The problem this site poses is one of mixed chemistry. The target is a Cupin 2 domain-containing protein from Gammaproteobacteria, and the surface we want to cover is a patchwork. There are greasy residues, V67 and F139, and a proline-rich tail, P140 to P143. A loop from D81 to Q86 offers both backbone and side chains. Scattered among these are charges: E69 and D81 are acidic, K142 is basic. A binder has to bury the grease without stranding the charges.

The target's sequence: MDAGALARQRTQRLRASDLIFRYGGDEFIAACVRLLVMKPMHNLFDKVDIPTGGERVDTLLSHRNLVIERIVSGTDIQPKDYVQPQDEWVILLRGGADMDIAGKPATLVPGDPVFLPAGTPHRVERCEPGTLWLAVHLFPEKP

The binder is a minibinder of 92 residues, and this is where it begins: QNIIIKNPELKKEGIVAIQAVPALEGLLYVLLKKDGKYYTLTFDYDKEKNEIEVWATDSKGNPADVDKDKYIKALKDHGLDIEEIIKKIKKQ

Here is the predicted structure of the unmutated complex.
Amino acid sequence: MDAGALARQRTQRLRASDLIFRYGGDEFIAACVRLLVMKPMHNLFDKVDIPTGGERVDTLLSHRNLVIERIVSGTDIQPKDYVQPQDEWVILLRGGADMDIAGKPATLVPGDPVFLPAGTPHRVERCEPGTLWLAVHLFPEKP
Amino acid sequence: QNIIIKNPELKKEGIVAIQAVPALEGLLYVLLKKDGKYYTLTFDYDKEKNEIEVWATDSKGNPADVDKDKYIKALKDHGLDIEEIIKKIKKQ
Repeated sequence: MDAGALARQRTQRLRASDLIFRYGGDEFIAACVRLLVMKPMHNLFDKVDIPTGGERVDTLLSHRNLVIERIVSGTDIQPKDYVQPQDEWVILLRGGADMDIAGKPATLVPGDPVFLPAGTPHRVERCEPGTLWLAVHLFPEKP
Repeated sequence: QNIIIKNPELKKEGIVAIQAVPALEGLLYVLLKKDGKYYTLTFDYDKEKNEIEVWATDSKGNPADVDKDKYIKALKDHGLDIEEIIKKIKKQ
């Protein structure tokens, strides 16, 4: 993430993002991440700046094994394969996308949900820049 | 971050993907496929105790009886030392 203003600054306390490190400032970033994770968005459609390439993922809620995210697709989407350990329910709120879900094509328009049980291979073939998604993830828990 | 396993030897063992989620601190997931079914190894690092707990679940969230040490060893033999990875996630 471009922390140009944020400052090329800081690593986060106990955060998985430490695998991706291009950012600095342990104490600053840890505090910012904790605030961001705990800070509710006022409106999902606010501040939806379109990222250059890839996607931007904003955590809206993290509670036990439940994670709810807002996802904004970027300008240079390349088809990418996914397979994941969590169940995911995701809904397209704005924009459009073409997916392959376990070998079956799906064209999504605003209002279309998709349920992706754990282990379901899927691929985003095309995604309009700025496509907005609400994703609900249910991760494995200790039995 | 999700890494789909491309290595043929790891794929043959049924190791499909490794995932870390920023919002779930200290957790690392390894997705397995065995006999057409999916299982997940979950690693939970407690930084205060410097301990890692591991358990396995099937696709319905029920406890699964998989040979955890086999998968941990296979990953380590291919440069994916889960203990090292999960501790590095926590430090940065």

The structures I describe, and every effect on binding, come from computation; nothing here has been measured at the bench.

In the starting model, binder I4, V16 and L31 lie against target V83, L24 covers V67 and F139, and Y29 reaches P85, F139 and P140. At the other edge, E53 pairs with K142 while W55 rests on the tail. Each candidate changes the parent, the best design so far.

The first candidate carries V16I, on strand 2, and L24G, in the loop that follows it. It comes out far behind in the prediction, so the parent stays. V16 touches target V83 and L24 covers V67 and F139; with both changed, the model no longer settles on a clear placement. Glycine has no side chain to cover that grease, which may be part of the trouble, but the two substitutions aren't separated.

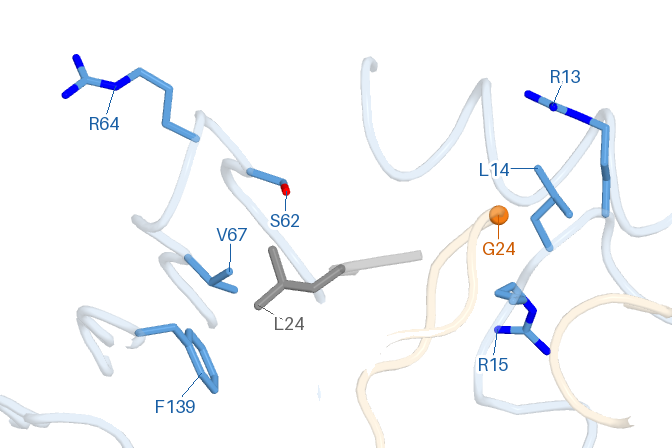
L24G near target V67 and F139, with the old side chain gray, the new one orange and the target's residues blue. Dashes in these pictures mark polar contacts in a single prediction; a bond that most other predictions lack is treated as absent in the text.

Now a single substitution, K90A, on helix 3 near the binder's end. This one comes out ahead in the prediction and becomes the parent. Neither lysine nor alanine holds a steady contact with the target. What changes is the pose: binder I18 now meets F28, I85 meets I29, and Q19 hydrogen-bonds to Q86. The contacts don't say why losing a distant lysine brings that about.

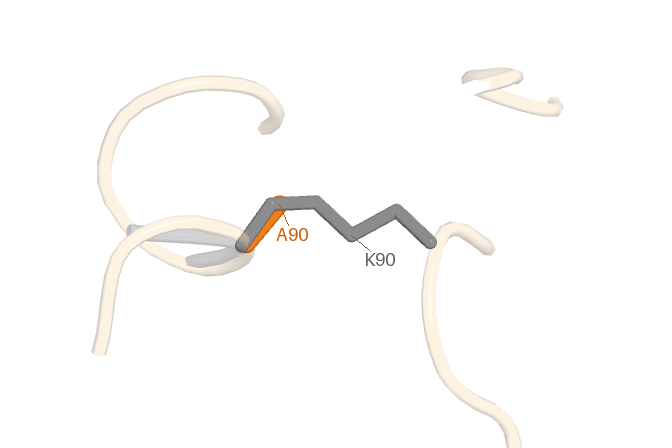
K90A, where no target residue lies close enough to be drawn.

The next candidate combines L31I on strand 3, E53R on strand 5 and G61L in a loop. It falls behind in the prediction, and the parent is kept. I31 still touches Q84 and P85 but loses V83. R53 puts a positive charge beside target K142, where E53 had made a salt bridge. L61 gains D87 and P140, while binder T57 and P63 let go of P143. The like charges are a plausible cost, though three changes share the result.

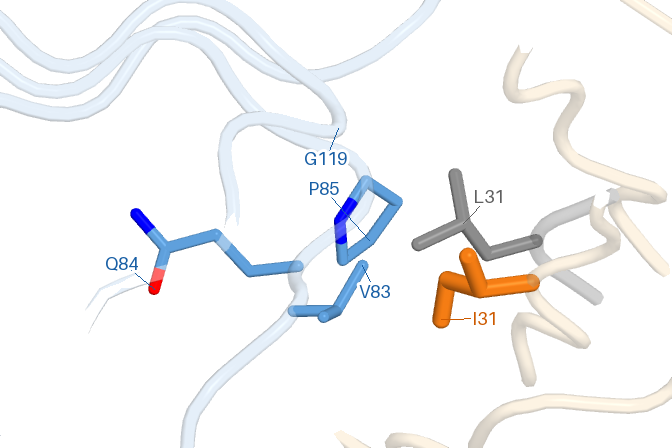
L31I beside target V83, Q84 and P85.

L24 comes up again, this time alone, as L24I. The prediction places it behind, and the parent holds. Isoleucine keeps V67 but gives up F139, and binder Q19 loses its hydrogen bond to Q86. The two side chains are equally greasy, so the likely issue is shape: the branch sits in a different place and no longer covers both residues.

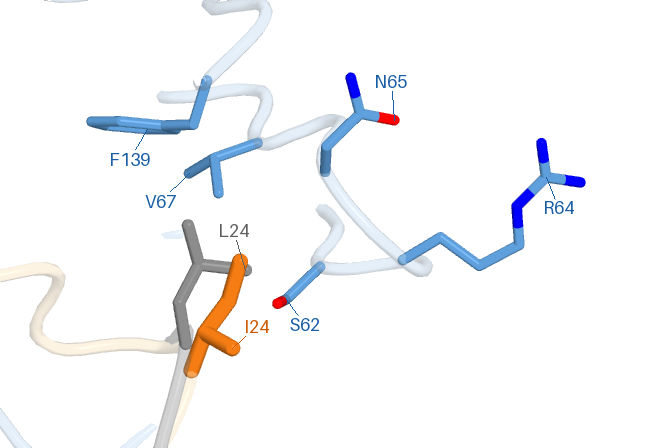
L24I near target V67 and F139.

On strand 2, A17W swaps a very small side chain for a very large one. In the prediction it comes out behind, so we stay with the parent. W17 does gain contact, covering Y82 and V83 where alanine had only grazed V83. But the pose shifts, and the binder's first residues pay: Q1 loses C32, I3 loses F28, and N2 loses its hydrogen bond to the backbone of V83. The bulk probably pushes that end out of place.

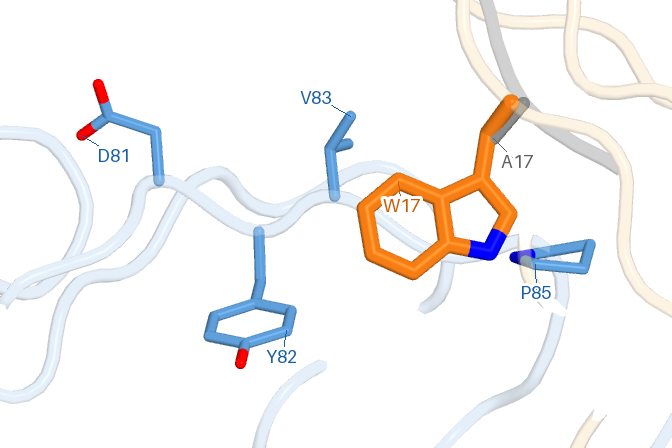
A17W against target Y82 and V83.

Three substitutions come together here: Q1E at the very start of the chain, Y29W on strand 3 and G79Q in a late loop. The candidate is behind the parent in the prediction and isn't carried forward. E1 trades C32 for F28 and keeps A31. W29 holds the same three residues as the tyrosine, namely P85, F139 and P140. Q79 loses a light touch on G24 and G25. These small differences don't really explain the result.

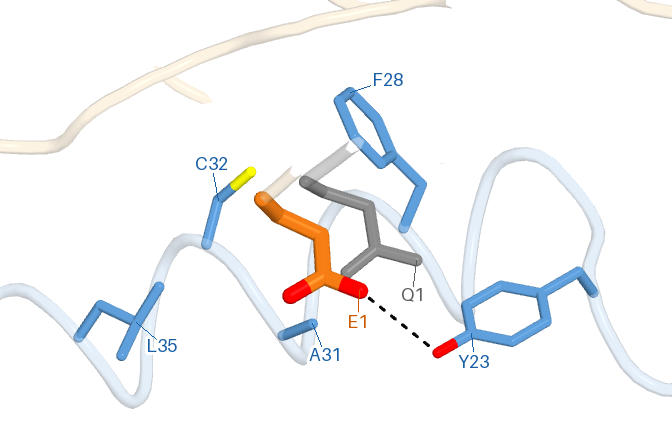
Q1E near target F28, A31 and C32.

Next, I4L on strand 1 with T57L on strand 5. Far behind, says the prediction, and the parent remains. I4 had been lying on D81, Y82 and V83, and T57 on P143; now the binder has no reliable placement at all. Both changes look mild on paper, and the contacts can't tell us which one matters.

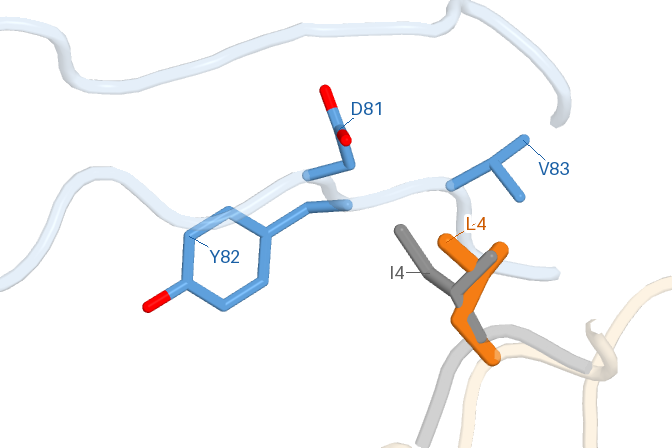
I4L beside target D81, Y82 and V83.

Back to the start of the chain, with N2L, alongside A17S on strand 2. This candidate comes out ahead in the prediction and is the new parent. N2 had hydrogen-bonded to the backbone of V83. L2 instead packs against target S17 and F139, with a backbone-to-backbone hydrogen bond to that S17. Binder S17 has no steady contact. The pose moves too: Q1 gives up A31 and C32 for a backbone hydrogen bond to E69, I3 picks up A31 and C32, and I4 leaves D81. A greasy side chain near F139 is a reasonable explanation, but the pair was never split.

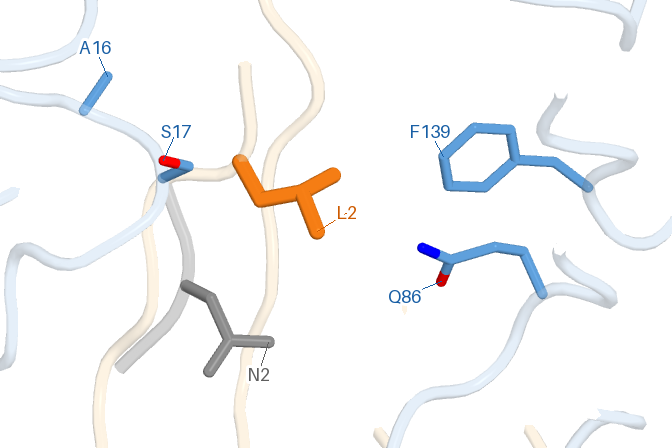
N2L beside target S17 and F139.

S59K, in a loop, is tested alone. It is behind in the prediction, and the parent stands. K59 still touches A118, just as the serine did. The visible loss is next door, where binder W55 no longer hydrogen-bonds to the backbone of E141. Perhaps the longer, charged side chain disturbs that neighbour.

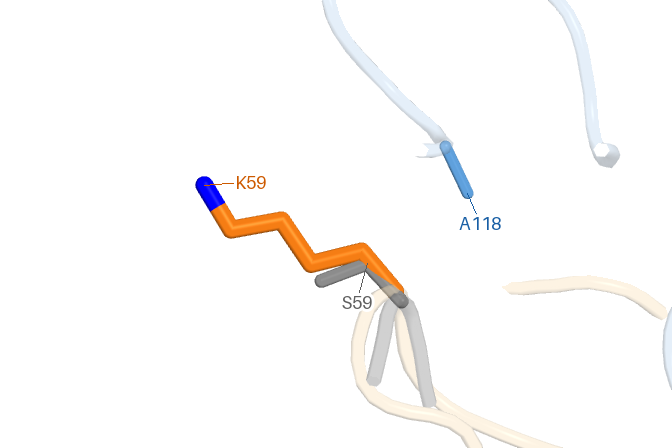
S59K beside target A118.

Now I18L and Q19G on strand 2, with Y38F on strand 4. The prediction puts this candidate far behind, and we keep the parent. G19 can no longer touch P85 or hydrogen-bond to Q86. F38 keeps G119 but loses V83, and Q1 loses its backbone bond to E69. Binder V16 and S17 both find V83 in the shifted pose, apparently without making up the difference. Removing the glutamine's polar side chain is a likely contributor, not a proven one.

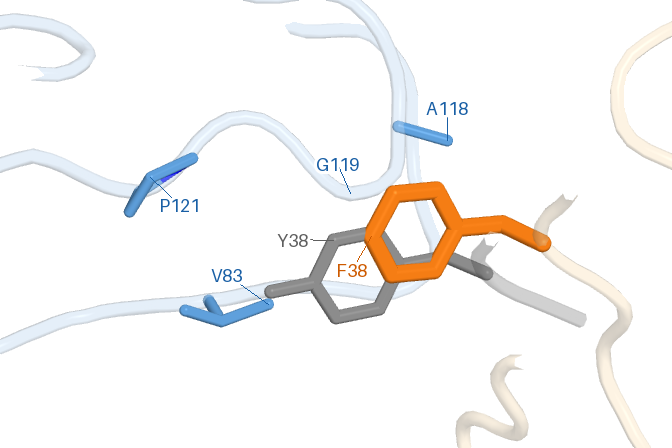
Y38F near target V83 and G119.

Three neighbouring regions change at once: L2I, I3V and V21R, the last in the loop after strand 2. It comes out ahead in the prediction, and it replaces the parent. I2 leaves S17 and F139 for V57, and V3 has no steady contact where I3 had three. R21 keeps F139 and adds a salt bridge with E69. Q1's bond to E69 and Q19's contact with P85 are lost in the shift. Opposite charges meeting at E69 offer the simplest reading, with the credit still shared.

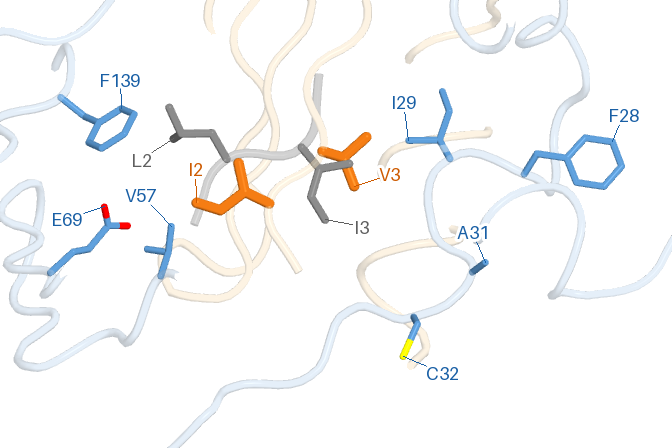
L2I and I3V, with target V57, F28, A31 and C32 nearby.

P8Y on helix 1, L24F in the loop and Q92N at the chain's end make up this candidate. It lands far behind in the prediction, leaving the parent in place. Positions 8 and 92 have no steady target contact before the change. F24, though, loses both V67 and F139, and the pose shifts: K6 drops the backbone of D81, R21 drops its salt bridge with E69, and A23 drops S62. Phenylalanine is greasy but larger, so size may be what L24's place can't absorb.

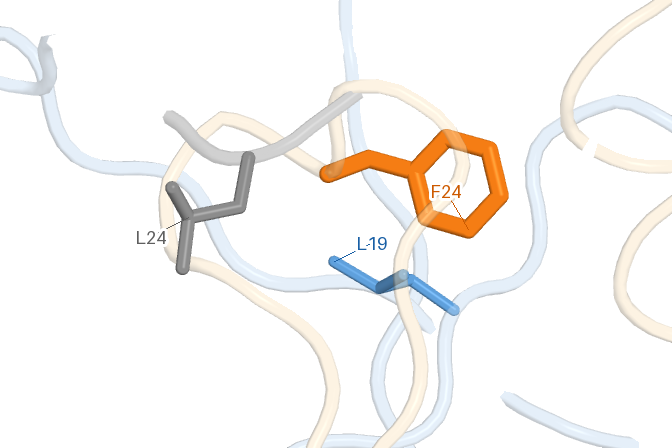
L24F in the shifted pose, with target L19 nearby.

Consider I2M, E53W and Q92W together. In the prediction they come out far behind, and the parent is unchanged. I2 had been on V57, and E53 in its salt bridge with K142. The new model gives no dependable placement. Tryptophan can't offer K142 a negative charge, which may hurt, but nothing isolates it.

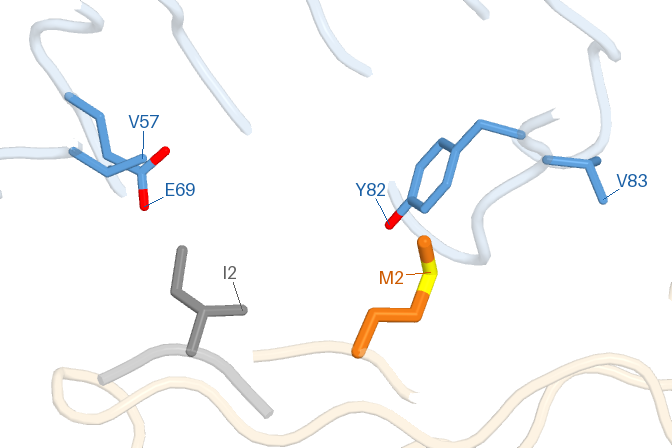
I2M near target V57.

R21Q, L31I and Y38Q form the next set. They come out behind in the prediction, so the parent continues. Q21 keeps F139 and hydrogen-bonds to E69, but it carries no charge to form a salt bridge. I31 again misses V83. Q38 loses V83 as well, though it gains the backbone of Q84. The lost charge pairing is one possible cause among three.

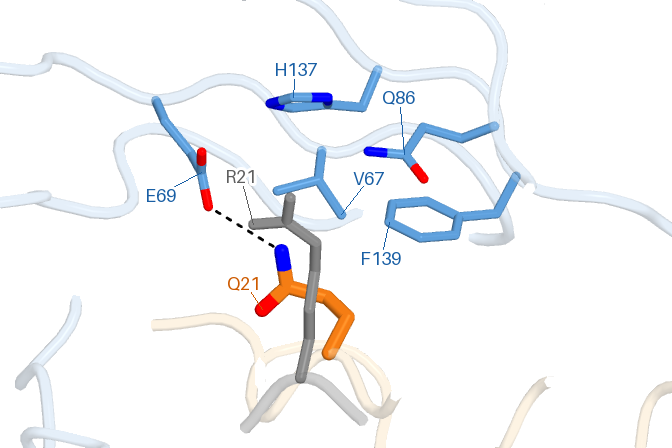
R21Q near target E69 and F139.

Two loop positions change in P22W and S59Y. This candidate is far behind in the prediction, and the parent stays. P22 had no steady contact and S59 touched A118; afterwards no placement is trustworthy. Both new side chains are much bulkier, which could be the difficulty.

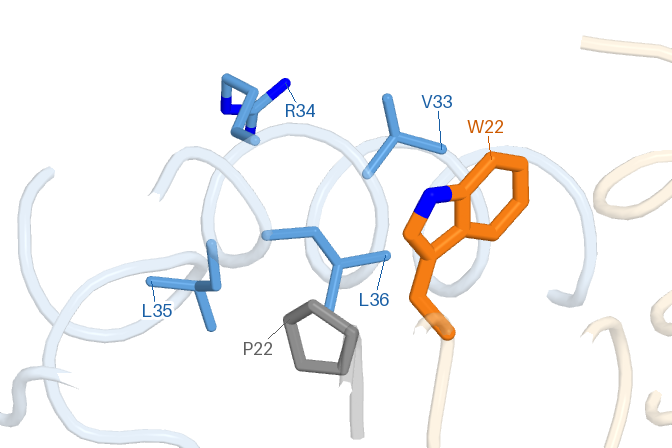
P22W, with target V33, R34, L35 and L36 nearby.

In the late loop, G79Q joins L80Q. The pair comes out far behind in the prediction, and the parent is retained. G79 has no steady contact, but L80 lies on Y23, and the model now loses its footing. Swapping a greasy side chain for a polar one against an aromatic ring is a likely cost.

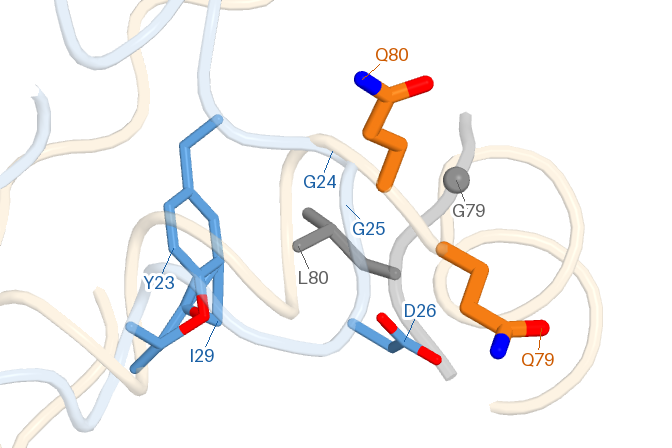
G79Q and L80Q near target Y23.

Finally for position 21, R21E arrives with K6M and Q92N. It comes out behind in the prediction and isn't adopted. E21 still lies on F139, but its negative charge now faces that of E69. M6 only grazes D81, where K6 had hydrogen-bonded to the backbone. Q19 regains P85. Like charges at E69 fit the result, though the lost lysine may contribute.

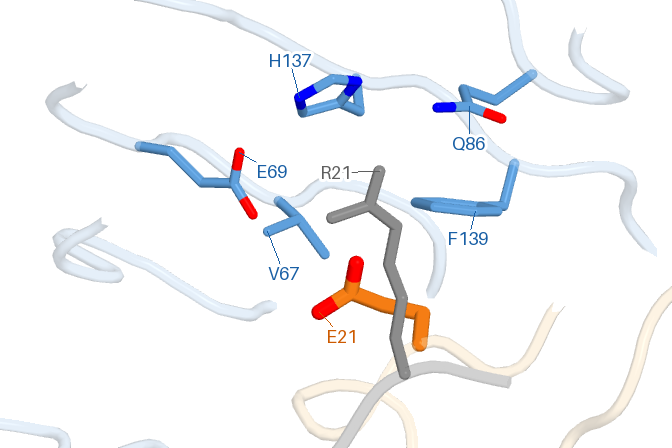
R21E near target E69 and F139.

So the overall best is the parent that gained I2, V3 and R21. Against the starting design it carries N2I, I3V, A17S, V21R and K90A, and it is predicted to be far ahead.

The best design: QIVIIKNPELKKEGIVSIQARPALEGLLYVLLKKDGKYYTLTFDYDKEKNEIEVWATDSKGNPADVDKDKYIKALKDHGLDIEEIIKKIAKQ

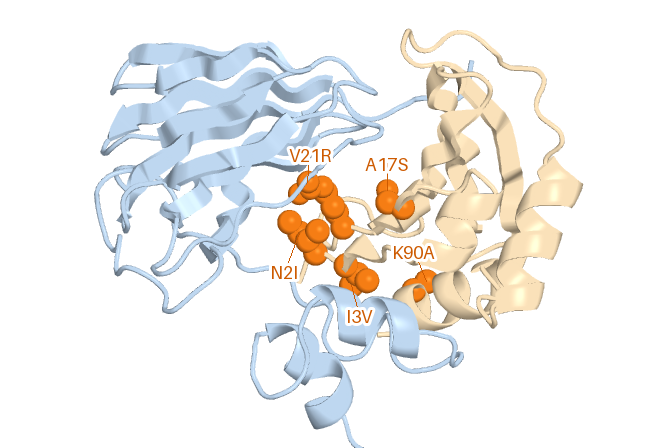
The whole final complex, with the target pale blue, the binder pale orange and the changed side chains as orange spheres.

What does this target want from a binder? The predictions favor leucine at position 24, over V67 and F139: glycine, isoleucine and phenylalanine all come out behind, and isoleucine does so alone. They favor a positive charge at 21, facing E69, since glutamine and glutamate both fall behind, though always in company. A negative charge at 53, facing K142, looks worth keeping, with the same caution.

Along the D81 to Q86 loop, L31 seems better than isoleucine, which loses V83 both times, and K6, Q19 and Y38 are best left alone until tested singly. At position 2, greasy side chains appear in both improved combinations, but methionine sits in one that falls far behind. Small residues suit 17 and 59: tryptophan at 17 and lysine at 59 each come out behind on their own. L80 probably belongs against Y23.

And K90A is a reminder that a residue far from the target can still shift the predicted pose. What to avoid, then, is like charge beside E69 or K142, bulk where the fit is already close, and polar side chains where the target is greasy.